Scientist: The target is bacterial small ribosomal subunit protein bS20: MATHKSALKRHRQNLKRRERNRQVKGGIRKGAKRVRMAVEAGDIELAQEWLAITIKRLDKAAEKGVIHKNNAARRKSRLTRLVNQAAAAQAQ

The starting antibody Fv, numbered sequentially along each chain, is: VH: QVQLVQSGAEVKKPGASVKVSCKASGYTFTDYAINWVRQAPGQGLEWMGWISPGGGSANYAQKVQGRVTMTADTSTSTAYMDLRSLRSDDTAVYYCARGKNIGGSFALDVWGQGTTVTVSS VL: DIVMTQTPLSLSVTPGQPASISCKSSQSFPELNSDNRQYWYLQKPGQPPQLLIYKASNRFSGVPDRFSGSGSGTDFTLKISRVEAEDVGIYYCMQHDVTQGTFGQGTKVEIK

Backbone model:
Amino acid sequence: MATHKSALKRHRQNLKRRERNRQVKGGIRKGAKRVRMAVEAGDIELAQEWLAITIKRLDKAAEKGVIHKNNAARRKSRLTRLVNQAAAAQAQ
Amino acid sequence: QVQLVQSGAEVKKPGASVKVSCKASGYTFTDYAINWVRQAPGQGLEWMGWISPGGGSANYAQKVQGRVTMTADTSTSTAYMDLRSLRSDDTAVYYCARGKNIGGSFALDVWGQGTTVTVSS
Amino acid sequence: DIVMTQTPLSLSVTPGQPASISCKSSQSFPELNSDNRQYWYLQKPGQPPQLLIYKASNRFSGVPDRFSGSGSGTDFTLKISRVEAEDVGIYYCMQHDVTQGTFGQGTKVEIK
């Protein structure tokens, strides 16, 4: 009785956690896509806005253990470099 | 002097395709997006999408997704908008416009003269 | 989808009098500064549109200072302090995110 109820509770909690992690990772992918599209459109200000949002999402995901902190740092560095390179190219 | 010069008027039948050209001069073509905006007779402006000539990426308005292809030829500094499966409600003046980065890709600071496309049954 | 609603749709103004055009969007972008993605255009008779205001309140090069933009969030306003004959045409507000742009339906300004 108690063992069966405990297994059901764990199953429900696992499904909720999986869905939350999926949503968090989805938000990161959407943010990164928006950064890249803004850079491709030549809209550096919008790219910088989406970069800040995406960095915040990556930091939160690492804090909550959804992704490893080294993964978050690598992704932030890549996106930041993309935006900075685009900004520098436009200034020339 | 920055200019966008478009191809001439077109008359098409329903079901056909049209390809409008937009030749840029006076600036570095690959540094800015080209937006396409149309205006049906007596109607307002409708954004159709943009093409980034430098990267070759394009983004289309949902209403025309699947029927439009936007391309760019960097060797001639010319953008193209190809609209397929024409219907009578595609009759409009089609504009190209440059997205200068002074407030984003949608700060359309230079416009072409427009190309009238008539789709007659 | 974002819908941009302009009011009024038509405006007949005595020369030298002020005019005001409202533009409201159906959604805001709470994570973004919506002011940075809002613009005003003028289409004079027989001409392509021309940029008037970018980033909600900044006049584009060559635009007279009688034109001013204001607002934030979902509510934006274009004001003309004293309408002149050359100001006749259709005024469009416009807003975008990265993937989609949307124009308002336009406000026709005439001299009476």
């Amino acid at each position: 009785m108690a063992t069966h109820k405990s297994a059901l509770k764990r199953h429900r909690q696992n499904l909720k956690r999986r869905e939350r992690n999926r949503q968090v990772k989805g938000g990161i992918r959407k943010g990164a896509k928006r950064v890249r599209m803004a850079v491709e459109a030549g809209d550096i200000e919008l790219a910088q806005e989406w970069l800040a949002i995406t960095i915040k999402r990556l930091d939160k995901a690492a804090e909550k253990g959804v992704i490893h902190k080294n993964n978050a740092a690598r992704r932030k560095s890549r996106l930041t470099r993309l935006v900075n390179q685009a900004a520098a190219a436009q200034a020339q | 002097q920055v200019q966008l010069v478009q191809s001439g008027a077109e008359v098409k039948k329903p079901g056909a395709s049209v390809k409008v050209s937009c030749k840029a001069s006076g600036y570095t073509f690959t540094d800015y997006a080209i937006n396409w905006v149309r205006q049906a007779p007596g109607q307002g402006l409708e954004w159709m999408g943009w093409i980034s000539p430098g990267g070759g990426s394009a983004n289309y308005a949902q209403k025309v997704q699947g029927r439009v292809t936007m391309t760019a030829d960097t060797s001639t500094s010319t953008a193209y908008m190809d609209l397929r499966s024409l219907r009578s409600d595609d009759t409009a003046v089609y504009y190209c416009a440059r997205g200068k980065n002074i407030g984003g890709s949608f700060a359309l600071d230079v416009w072409g003269q427009g190309t009238t496309v008539t789709v007659s049954s | 989808d974002i819908v941009m609603t302009q009011t009024p749709l038509s405006l007949s103004v005595t020369p030298g009098q002020p005019a005001s055009i409202s533009c409201k969007s159906s959604q805001s972008f709470p994570e973004l500064n919506s002011d940075n993605r809002q613009y005003w255009y003028l289409q004079k008779p027989g001409q392509p549109p021309q940029l008037l205001i970018y980033k909600a309140s900044n006049r584009f090069s060559g635009v007279p200072d009688r034109f001013s933009g204001s607002g934030s969030g979902t509510d934006f306003t274009l004001k003309i302090s004293r309408v002149e004959a050359e100001d006749v045409g259709i005024y469009y507000c416009m807003q975008h995110d990265v993937t989609q742009g949307t124009f308002g339906q336009g406000t026709k300004v005439e001299i009476k």

Colleague: All structures and binding effects here are computed predictions, not experimental measurements.

Scientist: The first trial pairs heavy A33→K with light V98→M. The alanine rests against target A41, the valine against target M37, A38 and L46. Is predicted binding up, down or flat?

Colleague: Far down, and the complex cannot be reliably placed. Longer side chains may crowd these close hydrophobic contacts, though either edit could be responsible. The starting design remains the current lead.

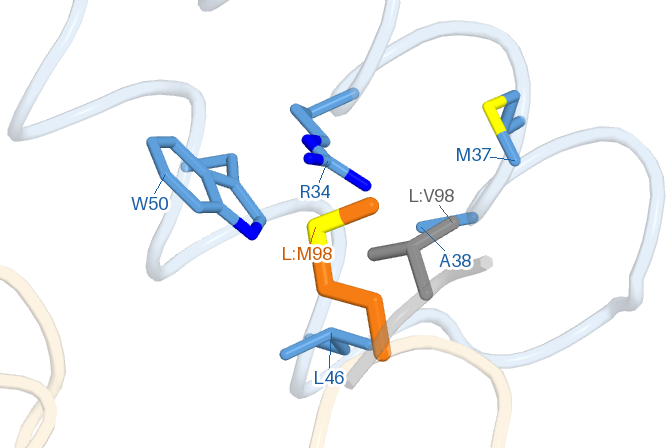
Light V98→M near target M37, A38 and L46, with the old side chain gray, the new one orange and target residues blue. In every panel, a dashed line is a polar contact in that particular model; a bond that most other predictions lack is treated as absent in the text.

Scientist: Heavy N101 hydrogen-bonds to target Q90 and the G42 backbone, while light H96 grazes target D43. How do heavy N101→L and light H96→L alter recognition?

Colleague: Predicted recognition worsens, so both are dropped. There is no dependable structure to inspect, but leucine cannot make asparagine's side-chain hydrogen bonds, which may contribute.

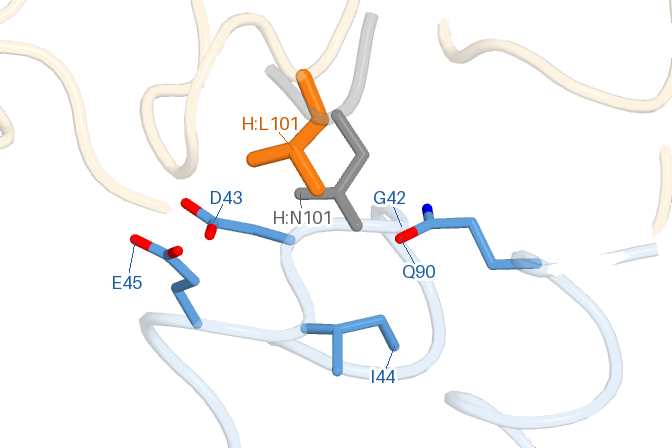
Heavy N101→L near target G42 and Q90.

Scientist: Heavy F106 has no stable contact with the target. If the binder carried F106→Y, would binding get stronger?

Colleague: Yes, it is predicted to, and this becomes the current lead. The tyrosine hydrogen-bonds to the backbone of target A41 and lies against G42 and D43. Light R37 gains a salt bridge to target D43, while light L32 leaves target I53. The only addition is a hydroxyl, which probably helps seat the ring against this target loop.

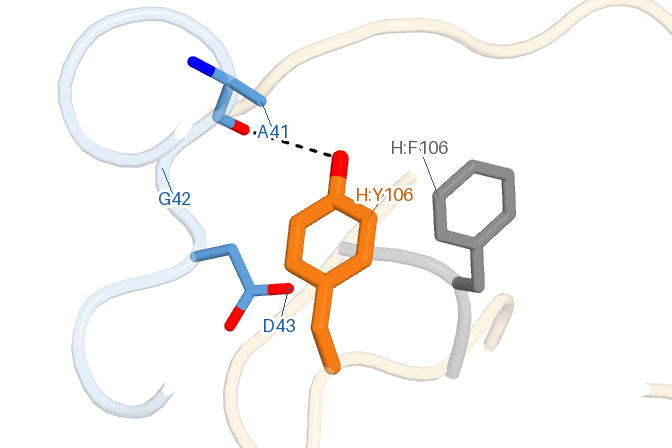
Heavy F106→Y near target A41, G42 and D43, with the old binder overlaid on the new pose.

Scientist: Next come heavy Y106→T, replacing that ring, and heavy G104→A, where the glycine brushes target E45. Stronger or weaker?

Colleague: Much weaker in the prediction, with no clear binding arrangement. Threonine may be too short to replace the ring, or alanine may restrict a loop that needs glycine's flexibility. Neither stays.

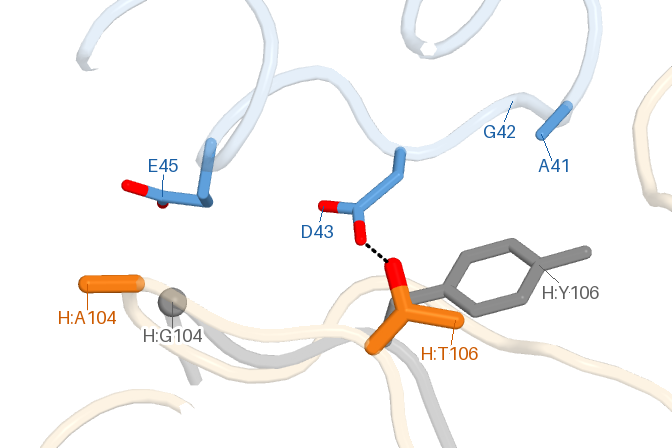
Heavy Y106→T and G104→A near target A41, G42, D43 and E45.

Scientist: Now take heavy N101→L with heavy Y106→F. The asparagine bonds to target G42 and Q90, the tyrosine to target A41. Up, down or flat?

Colleague: Modelled binding is down, so the current lead holds. The leucine only skims G42 and Q90, and the phenylalanine has no lasting contact. Heavy S105 picks up target A41 and D43, but light R37 loses its salt bridges to target D43 and E49. Together, the lost polar groups seem to matter at this loop.

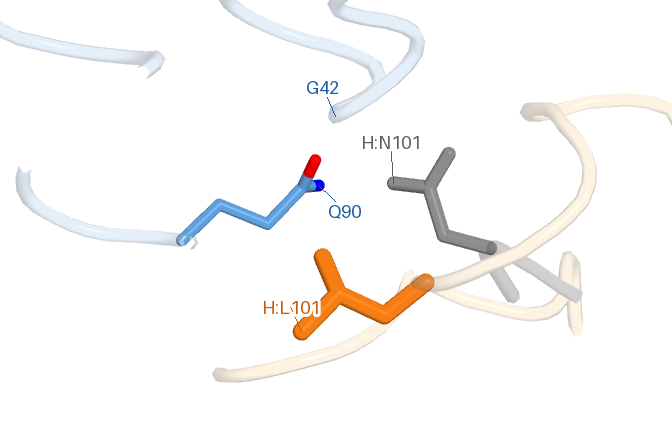
Heavy N101→L near target G42 and Q90, with the old binder overlaid on the new pose.

Scientist: Heavy S52 hydrogen-bonds to the backbone of target E40. Light R37 pairs with target D43 and E49 and leans on L46. What do heavy S52→E and light R37→I do to recognition?

Colleague: It is predicted to worsen sharply, leaving no trustworthy pose, and both are discarded. Adding a negative charge while removing a positive one probably suits this acidic surface poorly.

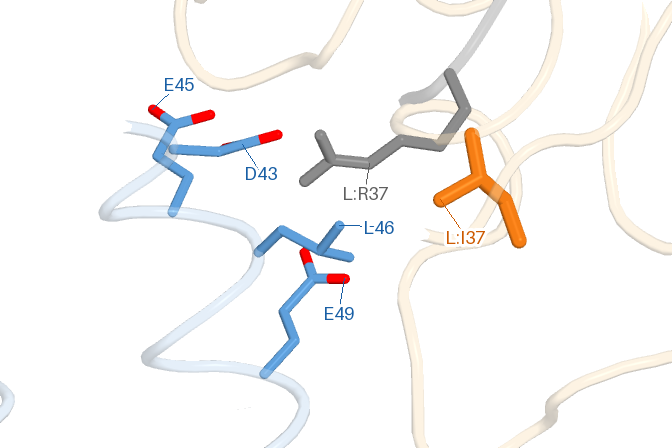
Light R37→I near target D43, E45, L46 and E49.

Scientist: Light E31 forms salt bridges with target K30 and R57 and touches W50, while light T99 sits against target R34 and M37. Would light E31→K with T99→E strengthen binding?

Colleague: No, predicted binding stays about the same, so neither is kept. The lysine only brushes target I53 and R57, while the new glutamate pairs with R34 and still meets M37. Gains at one site may offset losses at the other.

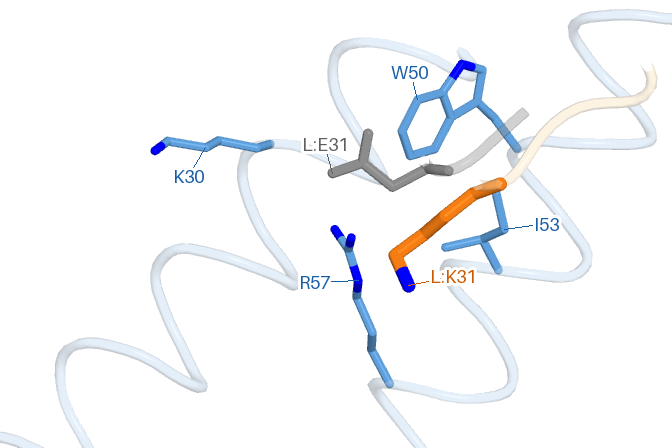
Light E31→K near target K30, W50, I53 and R57.

Scientist: Heavy Y106 meets target A41, G42 and D43, and light L32 nestles against target L46, E49 and W50. With heavy Y106→R and light L32→Y, is binding stronger or weaker?

Colleague: Far weaker, as computed, and the pose is uncertain. Tyrosine may be too bulky for the leucine's place, or arginine may fit the target loop poorly despite its charge. The current lead stands.

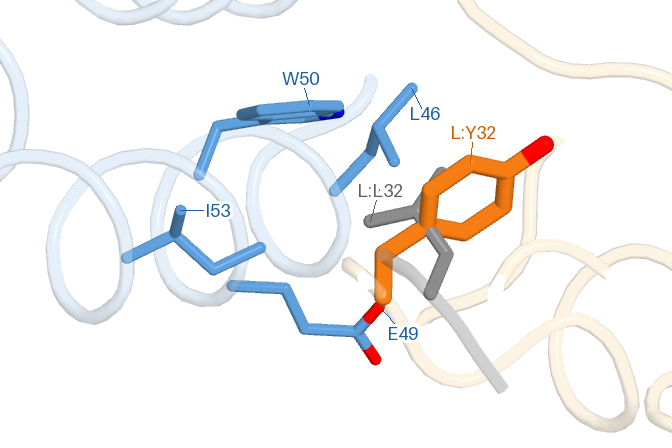
Light L32→Y near target L46, E49, W50 and I53.

Scientist: Heavy K100 has no consistent target contact, and heavy N101 bonds to target G42 and Q90. After K100→G and N101→Q, is binding up, down or flat?

Colleague: Up in the prediction, and both join the current lead. The glutamine keeps the bond to the G42 backbone and rests against Q90. Heavy Y106 loses its hydrogen bond to target A41, and light R37 its bridge to target E49, so contacts don't explain the gain. Glycine might let the binder's loop settle more comfortably.

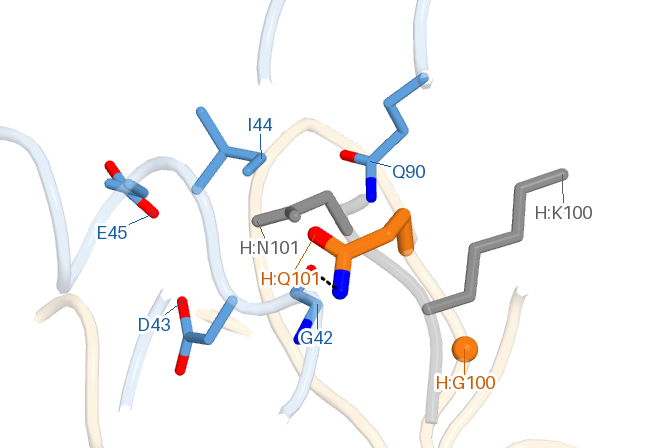
Heavy N101→Q and K100→G near target G42, D43 and Q90.

Scientist: Heavy S105 grazes target E45, and light D97 grazes target R34 and L46. How do heavy S105→M and light D97→Y affect recognition?

Colleague: Modelled recognition worsens greatly, so both are dropped. Neither new side chain finds a steady partner, and light T99 loses target R34. These positions may have little room for bulk.

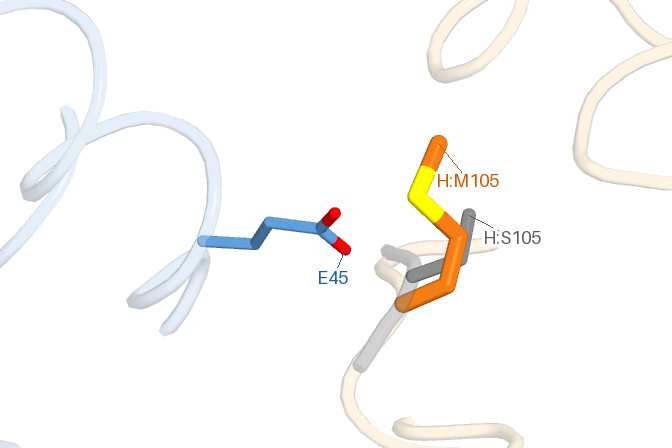
Heavy S105→M near target E45.

Scientist: Heavy Y106 now lies against target A41 and D43, while light H96 has no firm contact. Would heavy Y106→P with light H96→D bind more strongly?

Colleague: No, binding is expected to weaken greatly, and neither is kept. Proline retains only D43, the aspartate puts a like charge near that same residue, and heavy Q101 loses its bond to target G42. Repulsion and a reshaped loop are both plausible causes.

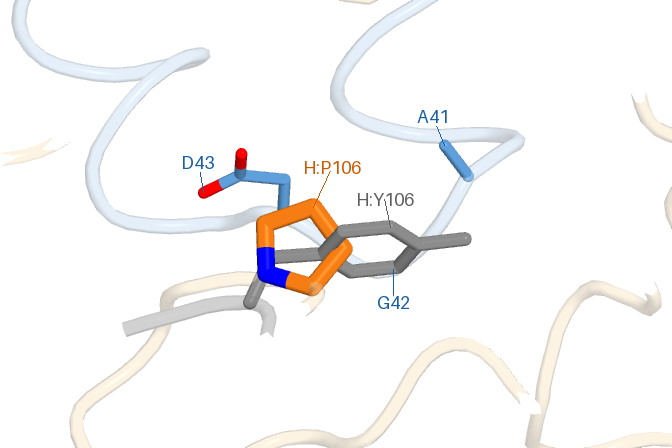
Heavy Y106→P near target A41, G42 and D43.

Scientist: Heavy W50 covers target E40 and A41, and light D97 skims target R34 and L46. Stronger or weaker with heavy W50→F and light D97→V?

Colleague: Much weaker, by prediction, so the current lead stays. Phenylalanine keeps only A41, and valine just brushes L46. Heavy A33 loses target A41, and light V98 shifts from target L46 toward R34 and W50. The pair seems to disturb packing across both chains.

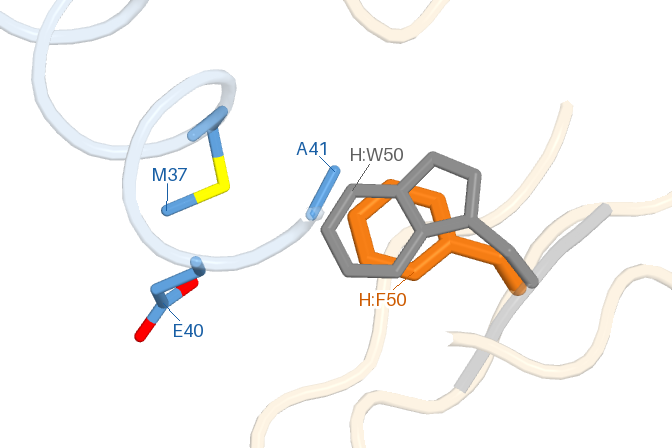
Heavy W50→F near target M37, E40 and A41.

Scientist: Heavy I102 makes no sustained target contact. How does I102→T alter recognition?

Colleague: Predicted recognition worsens, so isoleucine stays. Threonine makes no sustained contact either, and the contacts leave the loss unexplained.

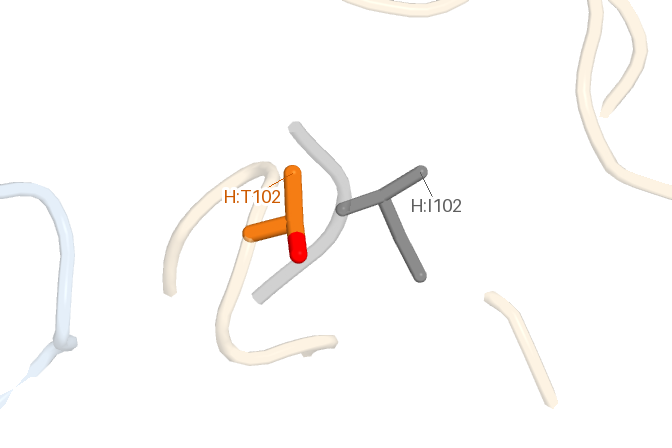
Heavy I102→T, with the old binder overlaid on the new pose and no target residue close enough to draw.

Scientist: Heavy Q101 engages target G42 and Q90. Light R37 now bridges to target D43 and E45 and leans on L46. Would heavy Q101→N with light R37→N strengthen binding?

Colleague: No, computed binding weakens sharply, and both are rejected. Heavy N101 still hydrogen-bonds to G42 and Q90, but light N37 has no stable contact. That points to losing arginine's reach and charge, though this trial doesn't isolate it.

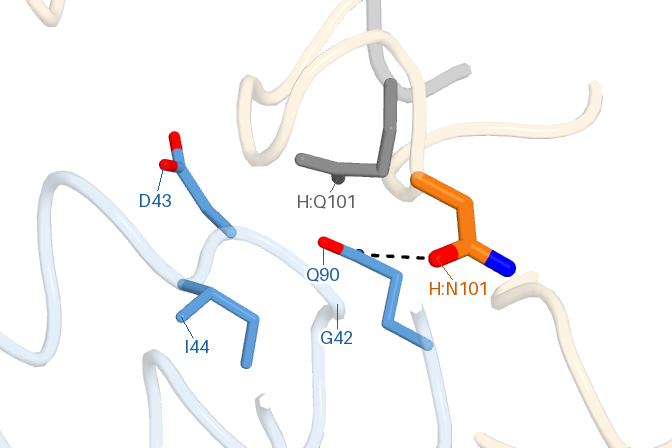
Heavy Q101→N near target G42 and Q90.

Scientist: Heavy S52 bonds to the backbone of target E40, and heavy Y106 rests on target A41 and D43. Stronger or weaker with S52→N and Y106→E?

Colleague: Weaker, as modelled, so neither carries forward. The asparagine adds a hydrogen bond to E40, and heavy G104 gains backbone bonds to target I44 and E45. However, the glutamate sits close to D43, where repulsion and the missing ring may outweigh those gains.

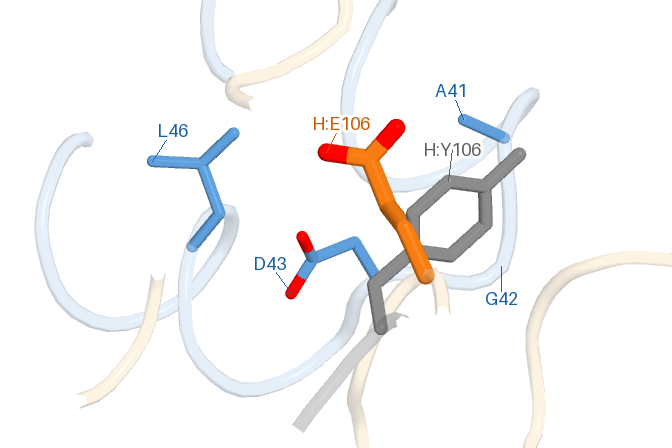
Heavy Y106→E near target A41, G42, D43 and L46.

Scientist: Consider heavy G100→K with heavy Y106→F. The glycine has no steady partner, while the tyrosine meets target A41 and D43. Up, down or flat?

Colleague: Predicted binding is far down, and the current lead holds. Neither restored residue makes a lasting contact, although light R37 regains target E49. The result fits a role for the hydroxyl, but the lysine may also contribute.

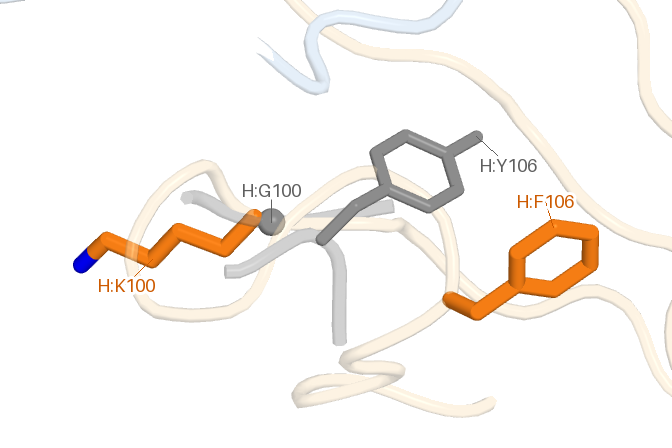
Heavy Y106→F and G100→K, with the old binder overlaid on the new pose and no target residue close enough to draw.

Scientist: Neither heavy A58 nor light H96 consistently touches the target. How do heavy A58→T and light H96→L alter recognition?

Colleague: Predicted recognition improves, and both enter the current lead. Neither new residue makes a steady contact. Light R37 swaps target D43 for E49, and heavy Q101 loses its bond to target G42. That doesn't explain the gain, which may come from packing within the antibody.

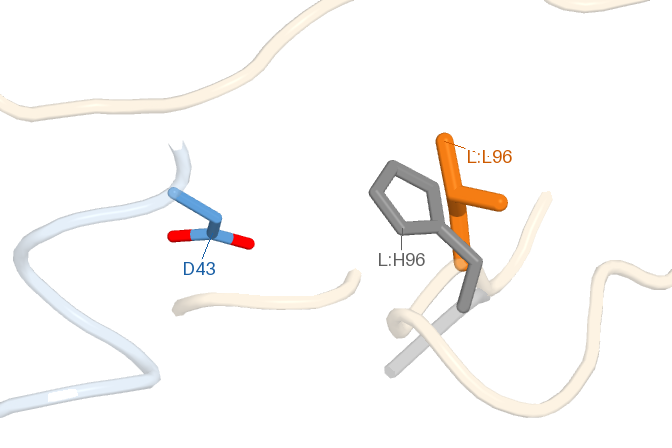
Light H96→L near target D43.

Scientist: Heavy S105 now hydrogen-bonds to target E45, and heavy Y106 lies on target G42 and D43. Would S105→D with Y106→F strengthen binding?

Colleague: No, it is predicted to weaken greatly, with no reliable pose, so both are dropped. Aspartate may repel E45, and phenylalanine again lacks the hydroxyl.

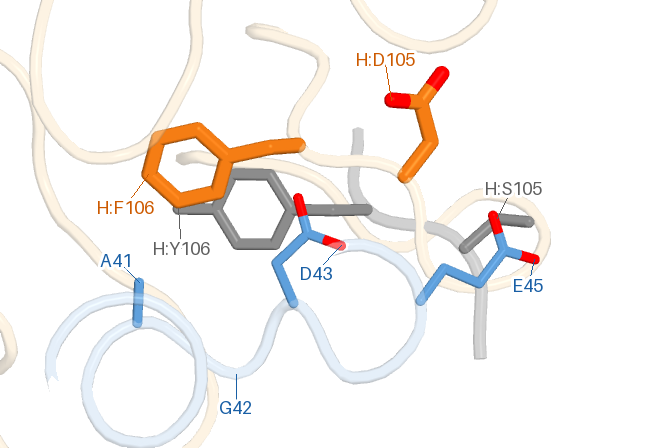
Heavy Y106→F and S105→D near target A41, G42, D43 and E45.

Scientist: Which design is best overall?

Colleague: The one carrying heavy A58→T, K100→G, N101→Q and F106→Y with light H96→L, predicted to bind far better than the start: VH: QVQLVQSGAEVKKPGASVKVSCKASGYTFTDYAINWVRQAPGQGLEWMGWISPGGGSTNYAQKVQGRVTMTADTSTSTAYMDLRSLRSDDTAVYYCARGGQIGGSYALDVWGQGTTVTVSS VL: DIVMTQTPLSLSVTPGQPASISCKSSQSFPELNSDNRQYWYLQKPGQPPQLLIYKASNRFSGVPDRFSGSGSGTDFTLKISRVEAEDVGIYYCMQLDVTQGTFGQGTKVEIK

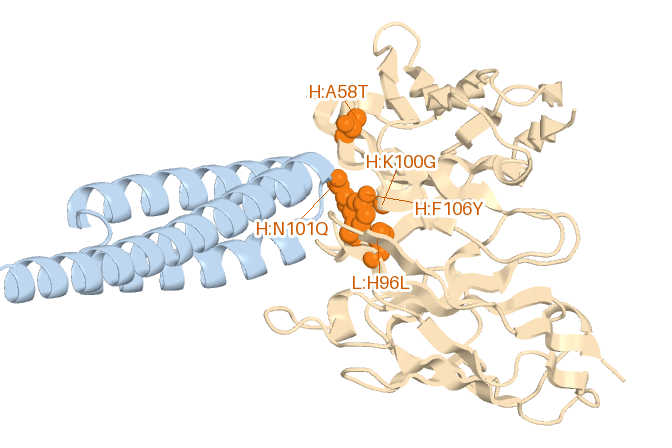
The final complex, with the target pale blue, the binder pale orange and side chains that differ from the start as orange spheres.

Scientist: So what does this target want from a binder?

Colleague: The predictions favor tyrosine at heavy 106 against the target's G42–D43 loop, the only gain traced to a single edit. They also favor an amide at heavy 101 near target Q90, and light R37 and K55 facing target E49 and E45 with positive charge. Heavy A33 and W50 and light L32 and V98 supply hydrophobic packing around target M37, A41, L46 and W50, while small polar heavy S52, S57 and S105 hydrogen-bond to target E40 or E45. Away from direct contact, the preferred residues are heavy I102 and, with their individual roles unresolved, heavy T58, heavy G100 and light L96.

The predictions disfavor new acids near target E40, D43 and E45, extra bulk at close contacts, and losing heavy Y106 or light R37. Most of those warnings come from paired edits, so the blame for any one residue is an inference.